Interface replacements in a nanobody against an AlpA family regulator

The target is an AlpA family transcriptional regulator from Rhodanobacteraceae.

Target sequence: MGHFDIPAAQPIRFLKLPEVLHRLGISRSEFFRRAHTIPNWPLPIRMGLRCVVYSSAEVDAYMQDCVAKRDQQRAA

Starting nanobody, numbered sequentially along the chain: QVQLVETGGGLVQAGGSLRLSCAASGNISRFFWLGWYRQAPGKQRELVAAIVRGVEIFYADSVQGRFTISRDNAKNAVYLQMNSLTPEDTAVYFCNAAARRANRYRPADDYWGQGTQVTVSS

The two are predicted to dock like this:
């Protein structure tokens, strides 16, 4: 094992809002309240005139950060 | 440093309309978040509507179909068109804007107006 591992790139998938809400397990209202205040919250991407999507990498990173914060809090 | 000033509040009869305006002292195109909140007496402040990165628009369920948020980048202004008003819409309405710092893991720069009173009589 080297001293430094370069992480493998994860495929980015573009998700519509209903799928993002389903993955996060939250309501639409809660999603937007968090969008205002949480620094690493997933932000919308315009892919076309009427096409707004979210990066699965940003959604996954937020969820991984939540797990990491729980684990840090338990290490007391 | 950005200042936000709301105008357009007032007294209106139920079923009426008002248009709130929020003038910004700086370029609003830099904000990833432009929003309207409201606070009725004795209640917590609630999100009413928002534009996120200029591409996603949110409305609270209680105002969906009656309120329209919009912006005019040339005038550095954000608007809230409020139609079919009811007494339950009575509140102080606050304009809000947030900008990301270069490091997106740091808290955003967050700006609030002083609020404008909207009163809907029955």
């Amino acid at each position: 094992m080297g001293h430094f591992d370069i992480p493998a790139a994860q495929p980015i998938r573009f998700l519509k809002l209903p799928e993002v809400l389903h993955r996060l397990g939250i309501s639409r209202s809660e999603f937007f309240r968090r969008a205002h205040t949480i620094p690493n919250w997933p932000l919308p991407i315009r892919m076309g005139l009427r096409c707004v999507v979210y990066s699965s990498a940003e959604v996954d990173a937020y969820m991984q950060d939540c797990v990491a914060k729980r684990d840090q809090q338990r290490a007391a | 440093q950005v200042q936000l000033v709301e105008t357009g509040g007032g007294l209106v009869q139920a079923g009426g309309s008002l248009r709130l305006s929020c003038a910004a002292s700086g370029n609003i195109s830099r904000f990833f978040w432009l929003g309207w909140y409201r606070q009725a007496p004795g209640k917590q402040r609630e999100l009413v509507a928002a534009i996120v990165r200029g591409v996603e628009i949110f409305y609270a369920d209680s105002v969906q179909g009656r309120f329209t948020i919009s912006r005019d980048n040339a005038k550095n202004a954000v608007y809230l068109q409020m139609n079919s008003l009811t007494p339950e819409d009575t509140a102080v309405y606050f304009c809000n804007a947030a900008a990301r710092r270069a490091n997106r893991y740091r808290p955003a720069d967050d700006y609030w107006g002083q609020g404008t009173q909207v009163t809907v009589s029955s």

All structures and binding effects described here are computed, and none has been measured.

Variant 1 combines W33F in CDR1 with F58Y in CDR2 and scores far below the starting design, which remains the reference. Binder W33 lies against target F32, A35 and H36, and binder F58 against target R28, S29 and F32. The variant has no reliable docked model, so either the smaller ring or the added hydroxyl could be the poor fit for this helix.

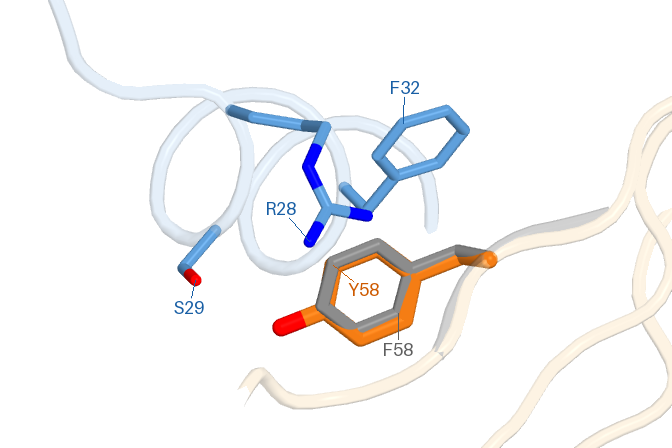
F58Y overlaid on the reference pose near target R28, S29 and F32, with the old side chain gray, the new one orange and target residues blue. In every panel, a dashed line is a polar contact in that particular model; the text counts only contacts that most of the models share.

Variant 2, R106L with D110N in CDR3, is predicted to be strongly deleterious. Binder R106 only grazes target P39, whereas binder D110 hydrogen bonds to target H36. No convincing complex emerges. A neutral amide may be a weaker partner for histidine than a carboxylate, although the leucine could also contribute.

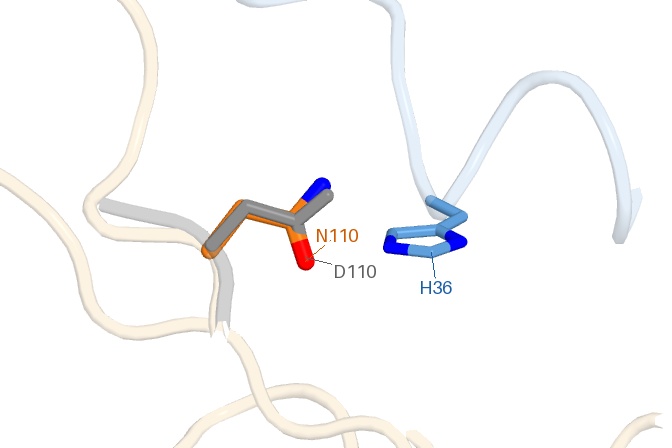
D110N beside target H36, overlaid on the reference pose.

Variant 3 carries F32M in CDR1 and R100P in CDR3, and predicted affinity decreases sharply. Binder F32 rests on target L43, and binder R100 hydrogen bonds to the backbone of target P39. Methionine gives up the flat ring, while proline donates no hydrogen bond and constrains the loop. Either might explain why the variant cannot be placed reliably.

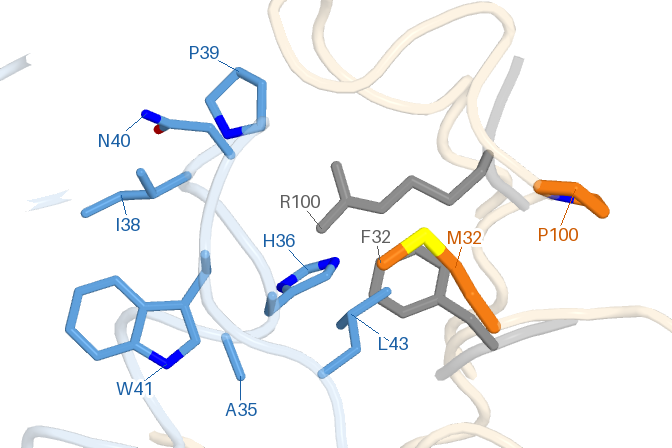
F32M and R100P near target H36, P39 and L43.

Variant 4 brings V55I in CDR2 together with R106G and A108I in CDR3. It scores above the reference and takes its place. Binder I55 keeps the valine's contacts with target P44, R46 and V52 and also reaches I45. Binder I108 settles against target T37 and P39, where alanine makes no lasting contact, and G106 stays as peripheral as the arginine. Binder R53 also gains a hydrogen bond to the backbone of target P44. Extra nonpolar packing is a plausible cause, though no single replacement can be credited.

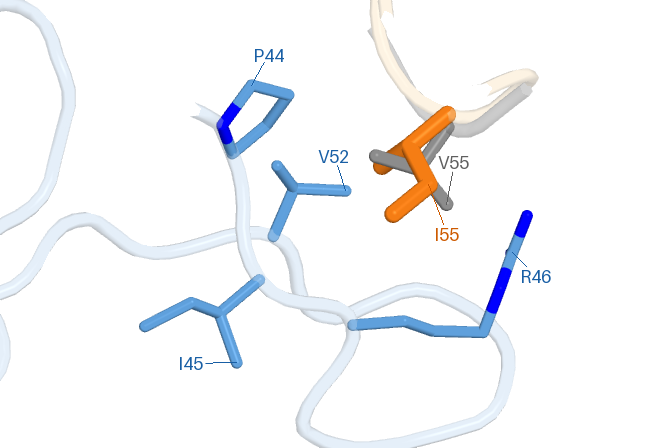
V55I among target P44, I45, R46 and V52.

Variant 5, with R53E in CDR2 and N96G and R100W in CDR3, scores far below this new reference. Binder E53 touches target P44 and R46 but lacks the arginine's backbone hydrogen bond, and G96 loses the asparagine's bond to target H36. W100 trades bonds to the backbone of target I38 and P39 for packing against L43 and P44. The nanobody shifts, taking its I55 and E56 off target P44 and its I108 off target T37. The new packing apparently cannot repay these losses.

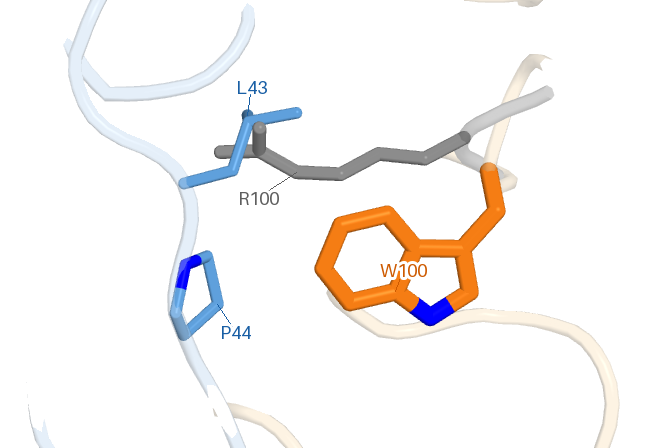
R100W near target L43 and P44, with the old binder overlaid on the new pose.

In variant 6, I55V, N96K and A98H together cause a large decrease in predicted affinity. Valine removes a methyl group from the patch around target P44. In the reference, CDR3 residues N96 and A98 both sit by target H36, so lysine and histidine may crowd it, but there is no dependable pose to confirm this.

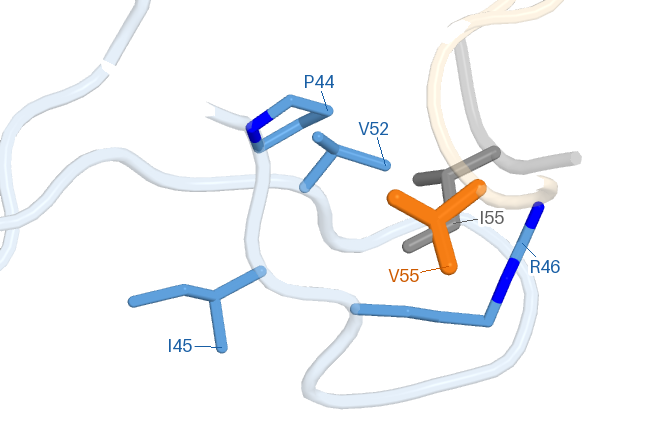
I55V beside target P44, I45, R46 and V52.

Variant 7 joins I55V and F58Y with R104P in CDR3 and is predicted to be highly deleterious. In the reference, binder R104 forms a salt bridge with target E58 and hydrogen bonds to the backbone of target N40 and W41. Proline can do neither. The docking is uncertain, however, and F58Y, shared with variant 1, is also a suspect.

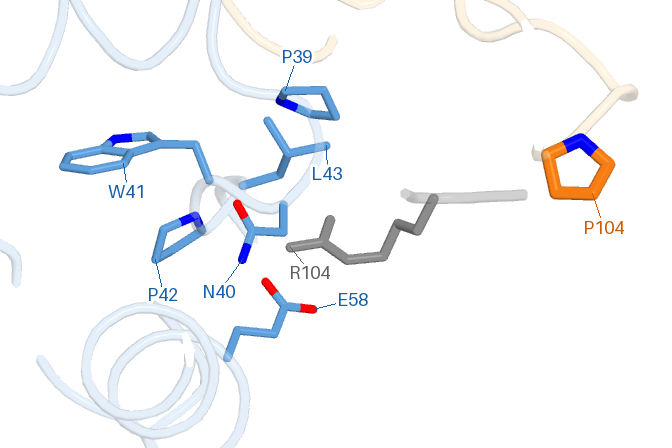
R104P overlaid on the reference pose near target N40, W41 and E58.

Variant 8 pairs W33F with Y59I in CDR2. It is predicted to be beneficial and becomes the reference. Binder F33 still meets target A35 and H36 but no longer reaches target F32. The backbone hydrogen bond to target R28 moves from binder I57 to I59, and binder D61 gains a salt bridge to the same arginine. Binder F32 now touches target H36 and binder Y37 touches target R33, while binder N96 loses its bond to H36 and R100 leaves target L43. Since W33F is tolerated here, F58Y looks the likelier problem in variant 1, although the backgrounds differ.

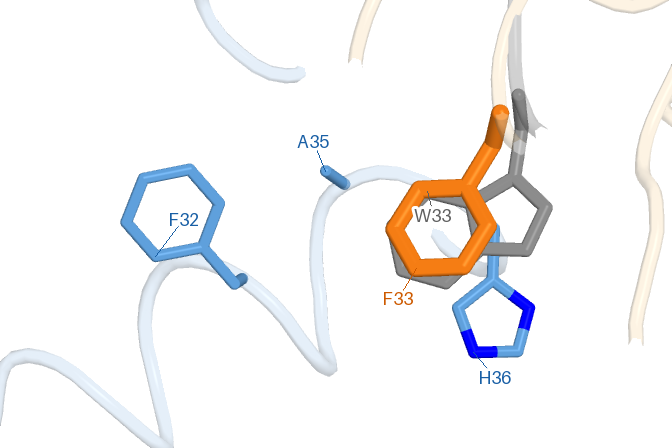
W33F against target F32, A35 and H36.

With E56L in CDR2 and R104G, variant 9 scores far below the reference. Binder E56 lies against target F32, P44 and V52 and hydrogen bonds to target Y54. Leucine could supply packing but not that bond, and glycine cannot replace the salt bridge from R104 to target E58. Losing these polar anchors may be why no clear binding mode is found.

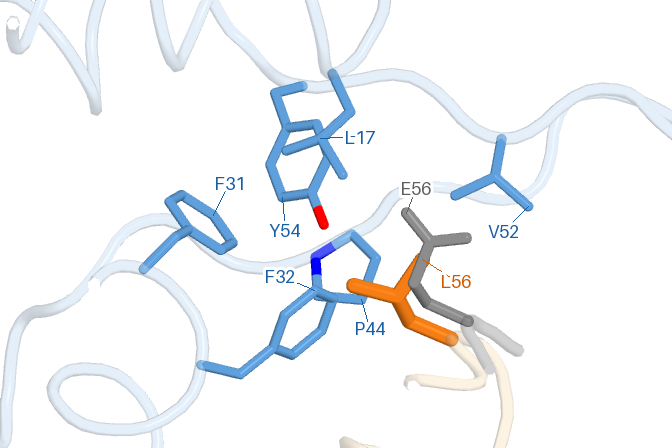
E56L among target F32, P44, V52 and Y54.

Variant 10 introduces F32L, R100K and Y105H, and predicted affinity decreases greatly. In the reference, binder F32 spans target H36 and L43, R100 bonds to the backbone of target P39, and CDR3 residue Y105 leans on target N40. The variant yields no trustworthy pose. Leucine stays nonpolar and lysine stays positive, so side chain shape may matter at one or more of these sites.

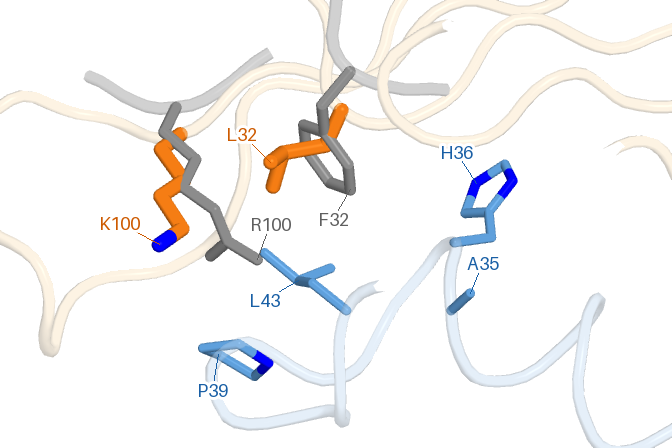
R100K and F32L near target A35, H36, P39 and L43.

Variant 11, G54R in CDR2 plus R104K, is predicted to be strongly deleterious. Binder G54 brushes target R46, so arginine there would bring like charges together. Lysine at 104 could still pair with target E58, but may be less able than arginine to reach the backbone of target W41 at the same time. Both ideas are tentative, as the complex is not modelled with confidence.

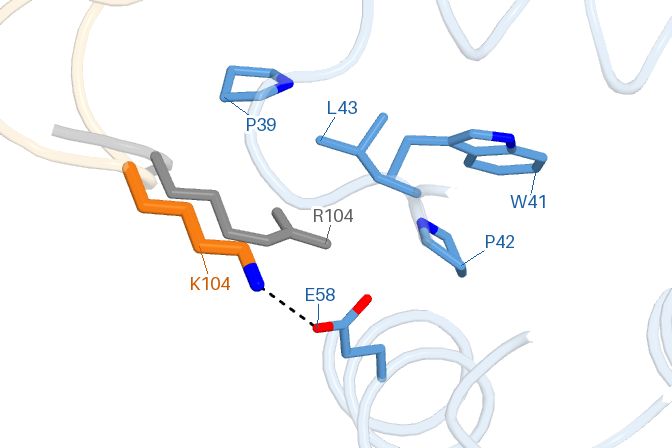
R104K near target W41, L43 and E58.

Variant 12 makes the CDR3 replacements A98H and Y105F and scores far below the reference. Binder A98 now sits directly against target H36, probably leaving little room for a ring. Y105F removes only a hydroxyl from the residue next to target N40. No settled pose separates the two effects, but A98H also occurs in the poorly scoring variant 6.

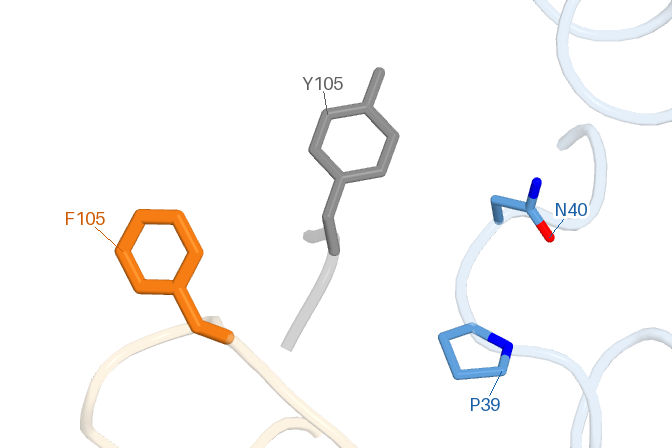
Y105F overlaid on the reference pose beside target P39 and N40.

For variant 13, with F58H, N96Y and A98T, predicted affinity decreases steeply. Histidine offers target R28, S29 and F32 a smaller, more polar ring, while the other two replacements add bulk near target H36. Weaker packing and crowding are both possible, and the variant's placement is too uncertain to distinguish them.

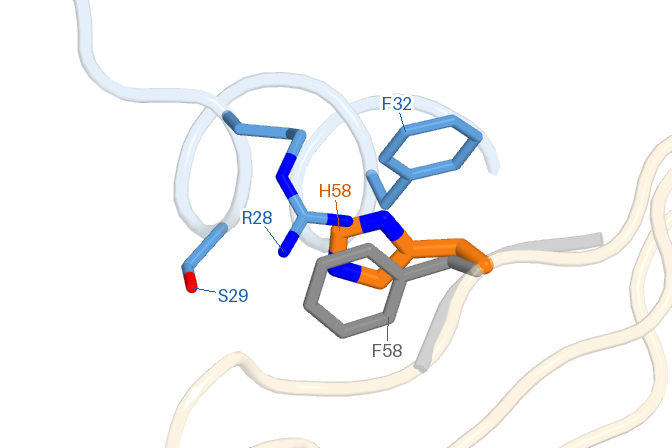
F58H overlaid on the reference pose near target R28, S29 and F32.

Variant 14, R53W with A98S, is predicted to be very deleterious. Binder W53 stays against target L43 and P44 without the arginine's backbone hydrogen bond, and S98 makes a new bond to target H36. Elsewhere, binder F32, F33 and V52 lose contact with target L43, A35 and P44, respectively. The surrounding packing seems to loosen by more than the new bond can offset.

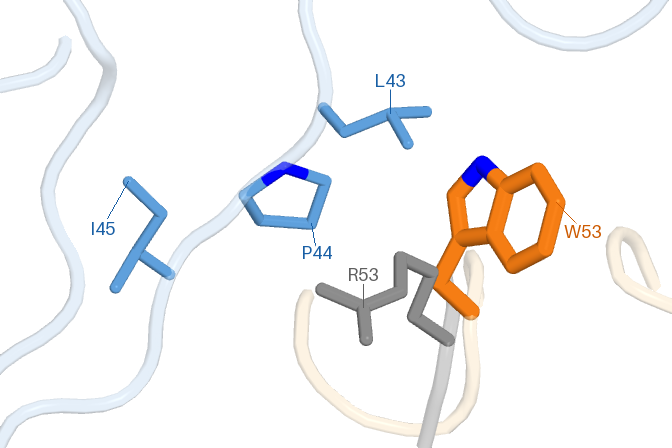
R53W beside target L43, P44 and I45.

Variant 15 carries E56V and I59T in CDR2 and scores far below the reference. Valine cannot keep the glutamate's hydrogen bond to target Y54, echoing variant 9. Binder I59 holds target R28 through its backbone, which threonine could also do. That makes E56V the easier explanation, though no credible pose is available to check it.

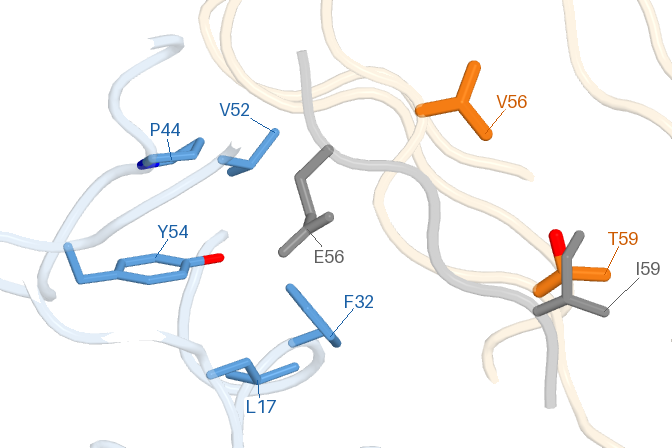
E56V and I59T with target F32, P44, V52 and Y54.

In variant 16, R53D with N103G in CDR3, predicted affinity increases, and both replacements are kept. Binder D53 only skims target L43 and P44 and gives up the arginine's backbone bond. Position 103 makes no persistent target contact before or after, but neighboring R104 gains a bond to the backbone of target P39. Glycine may let the loop adjust, although the contacts do not fully explain the gain. The result also suggests that losing the R53 bond is not enough to explain variants 5 and 14.

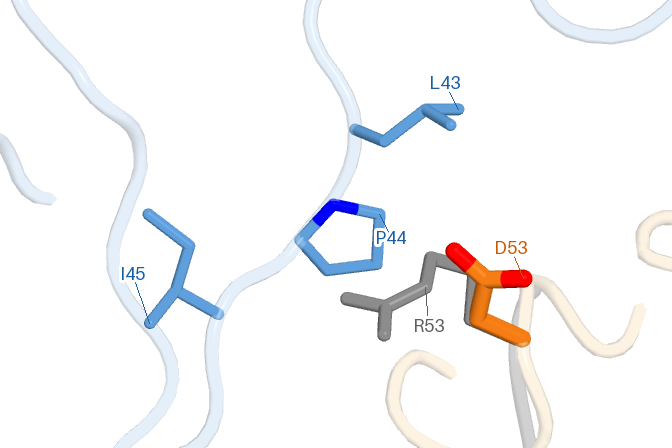
R53D beside target L43, P44 and I45.

Variant 16 is the best design overall. It carries W33F, R53D, V55I, Y59I, N103G, R106G and A108I, scores far above the start and has a confidently predicted interface.

Final sequence: QVQLVETGGGLVQAGGSLRLSCAASGNISRFFFLGWYRQAPGKQRELVAAIVDGIEIFIADSVQGRFTISRDNAKNAVYLQMNSLTPEDTAVYFCNAAARRAGRYGPIDDYWGQGTQVTVSS

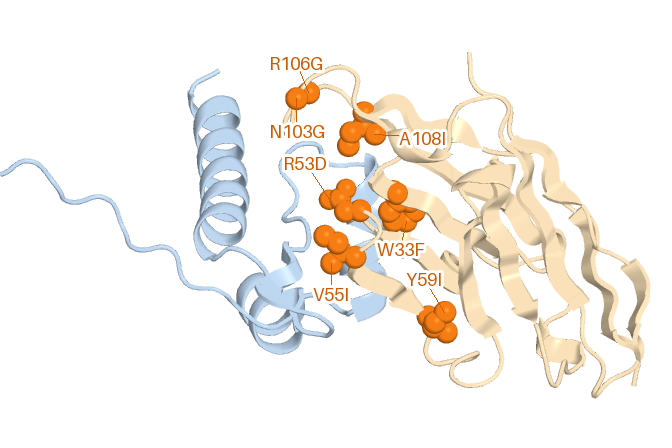
The final complex, with the target pale blue, the binder pale orange and side chains that differ from the start as orange spheres.

Along the target helix bearing F32 and H36, the predictions favor phenylalanines at binder positions 32, 33 and 58, with Y37 and D110 hydrogen bonding to the histidine and a small A98 beside it. Target R28 is met by the backbone of binder I59 and the negative charge of D61.

Around target P44, they favor aliphatic side chains at binder 52 and 55, plus a glutamate at 56 that reaches target Y54. The target loop around P39 is covered by binder I108 and Y105 and takes backbone hydrogen bonds from arginines at 100 and 104, the latter also pairing with target E58. Binder 53 tolerates a short aspartate, and 103 and 106 tolerate glycine.

The predictions disfavor designs that add bulk at binder 96 or 98, put a more polar ring at 58, remove the ring at 32, or replace E56, R100, R104 or D110. Every variant changes several residues, so these preferences are inferred from combinations.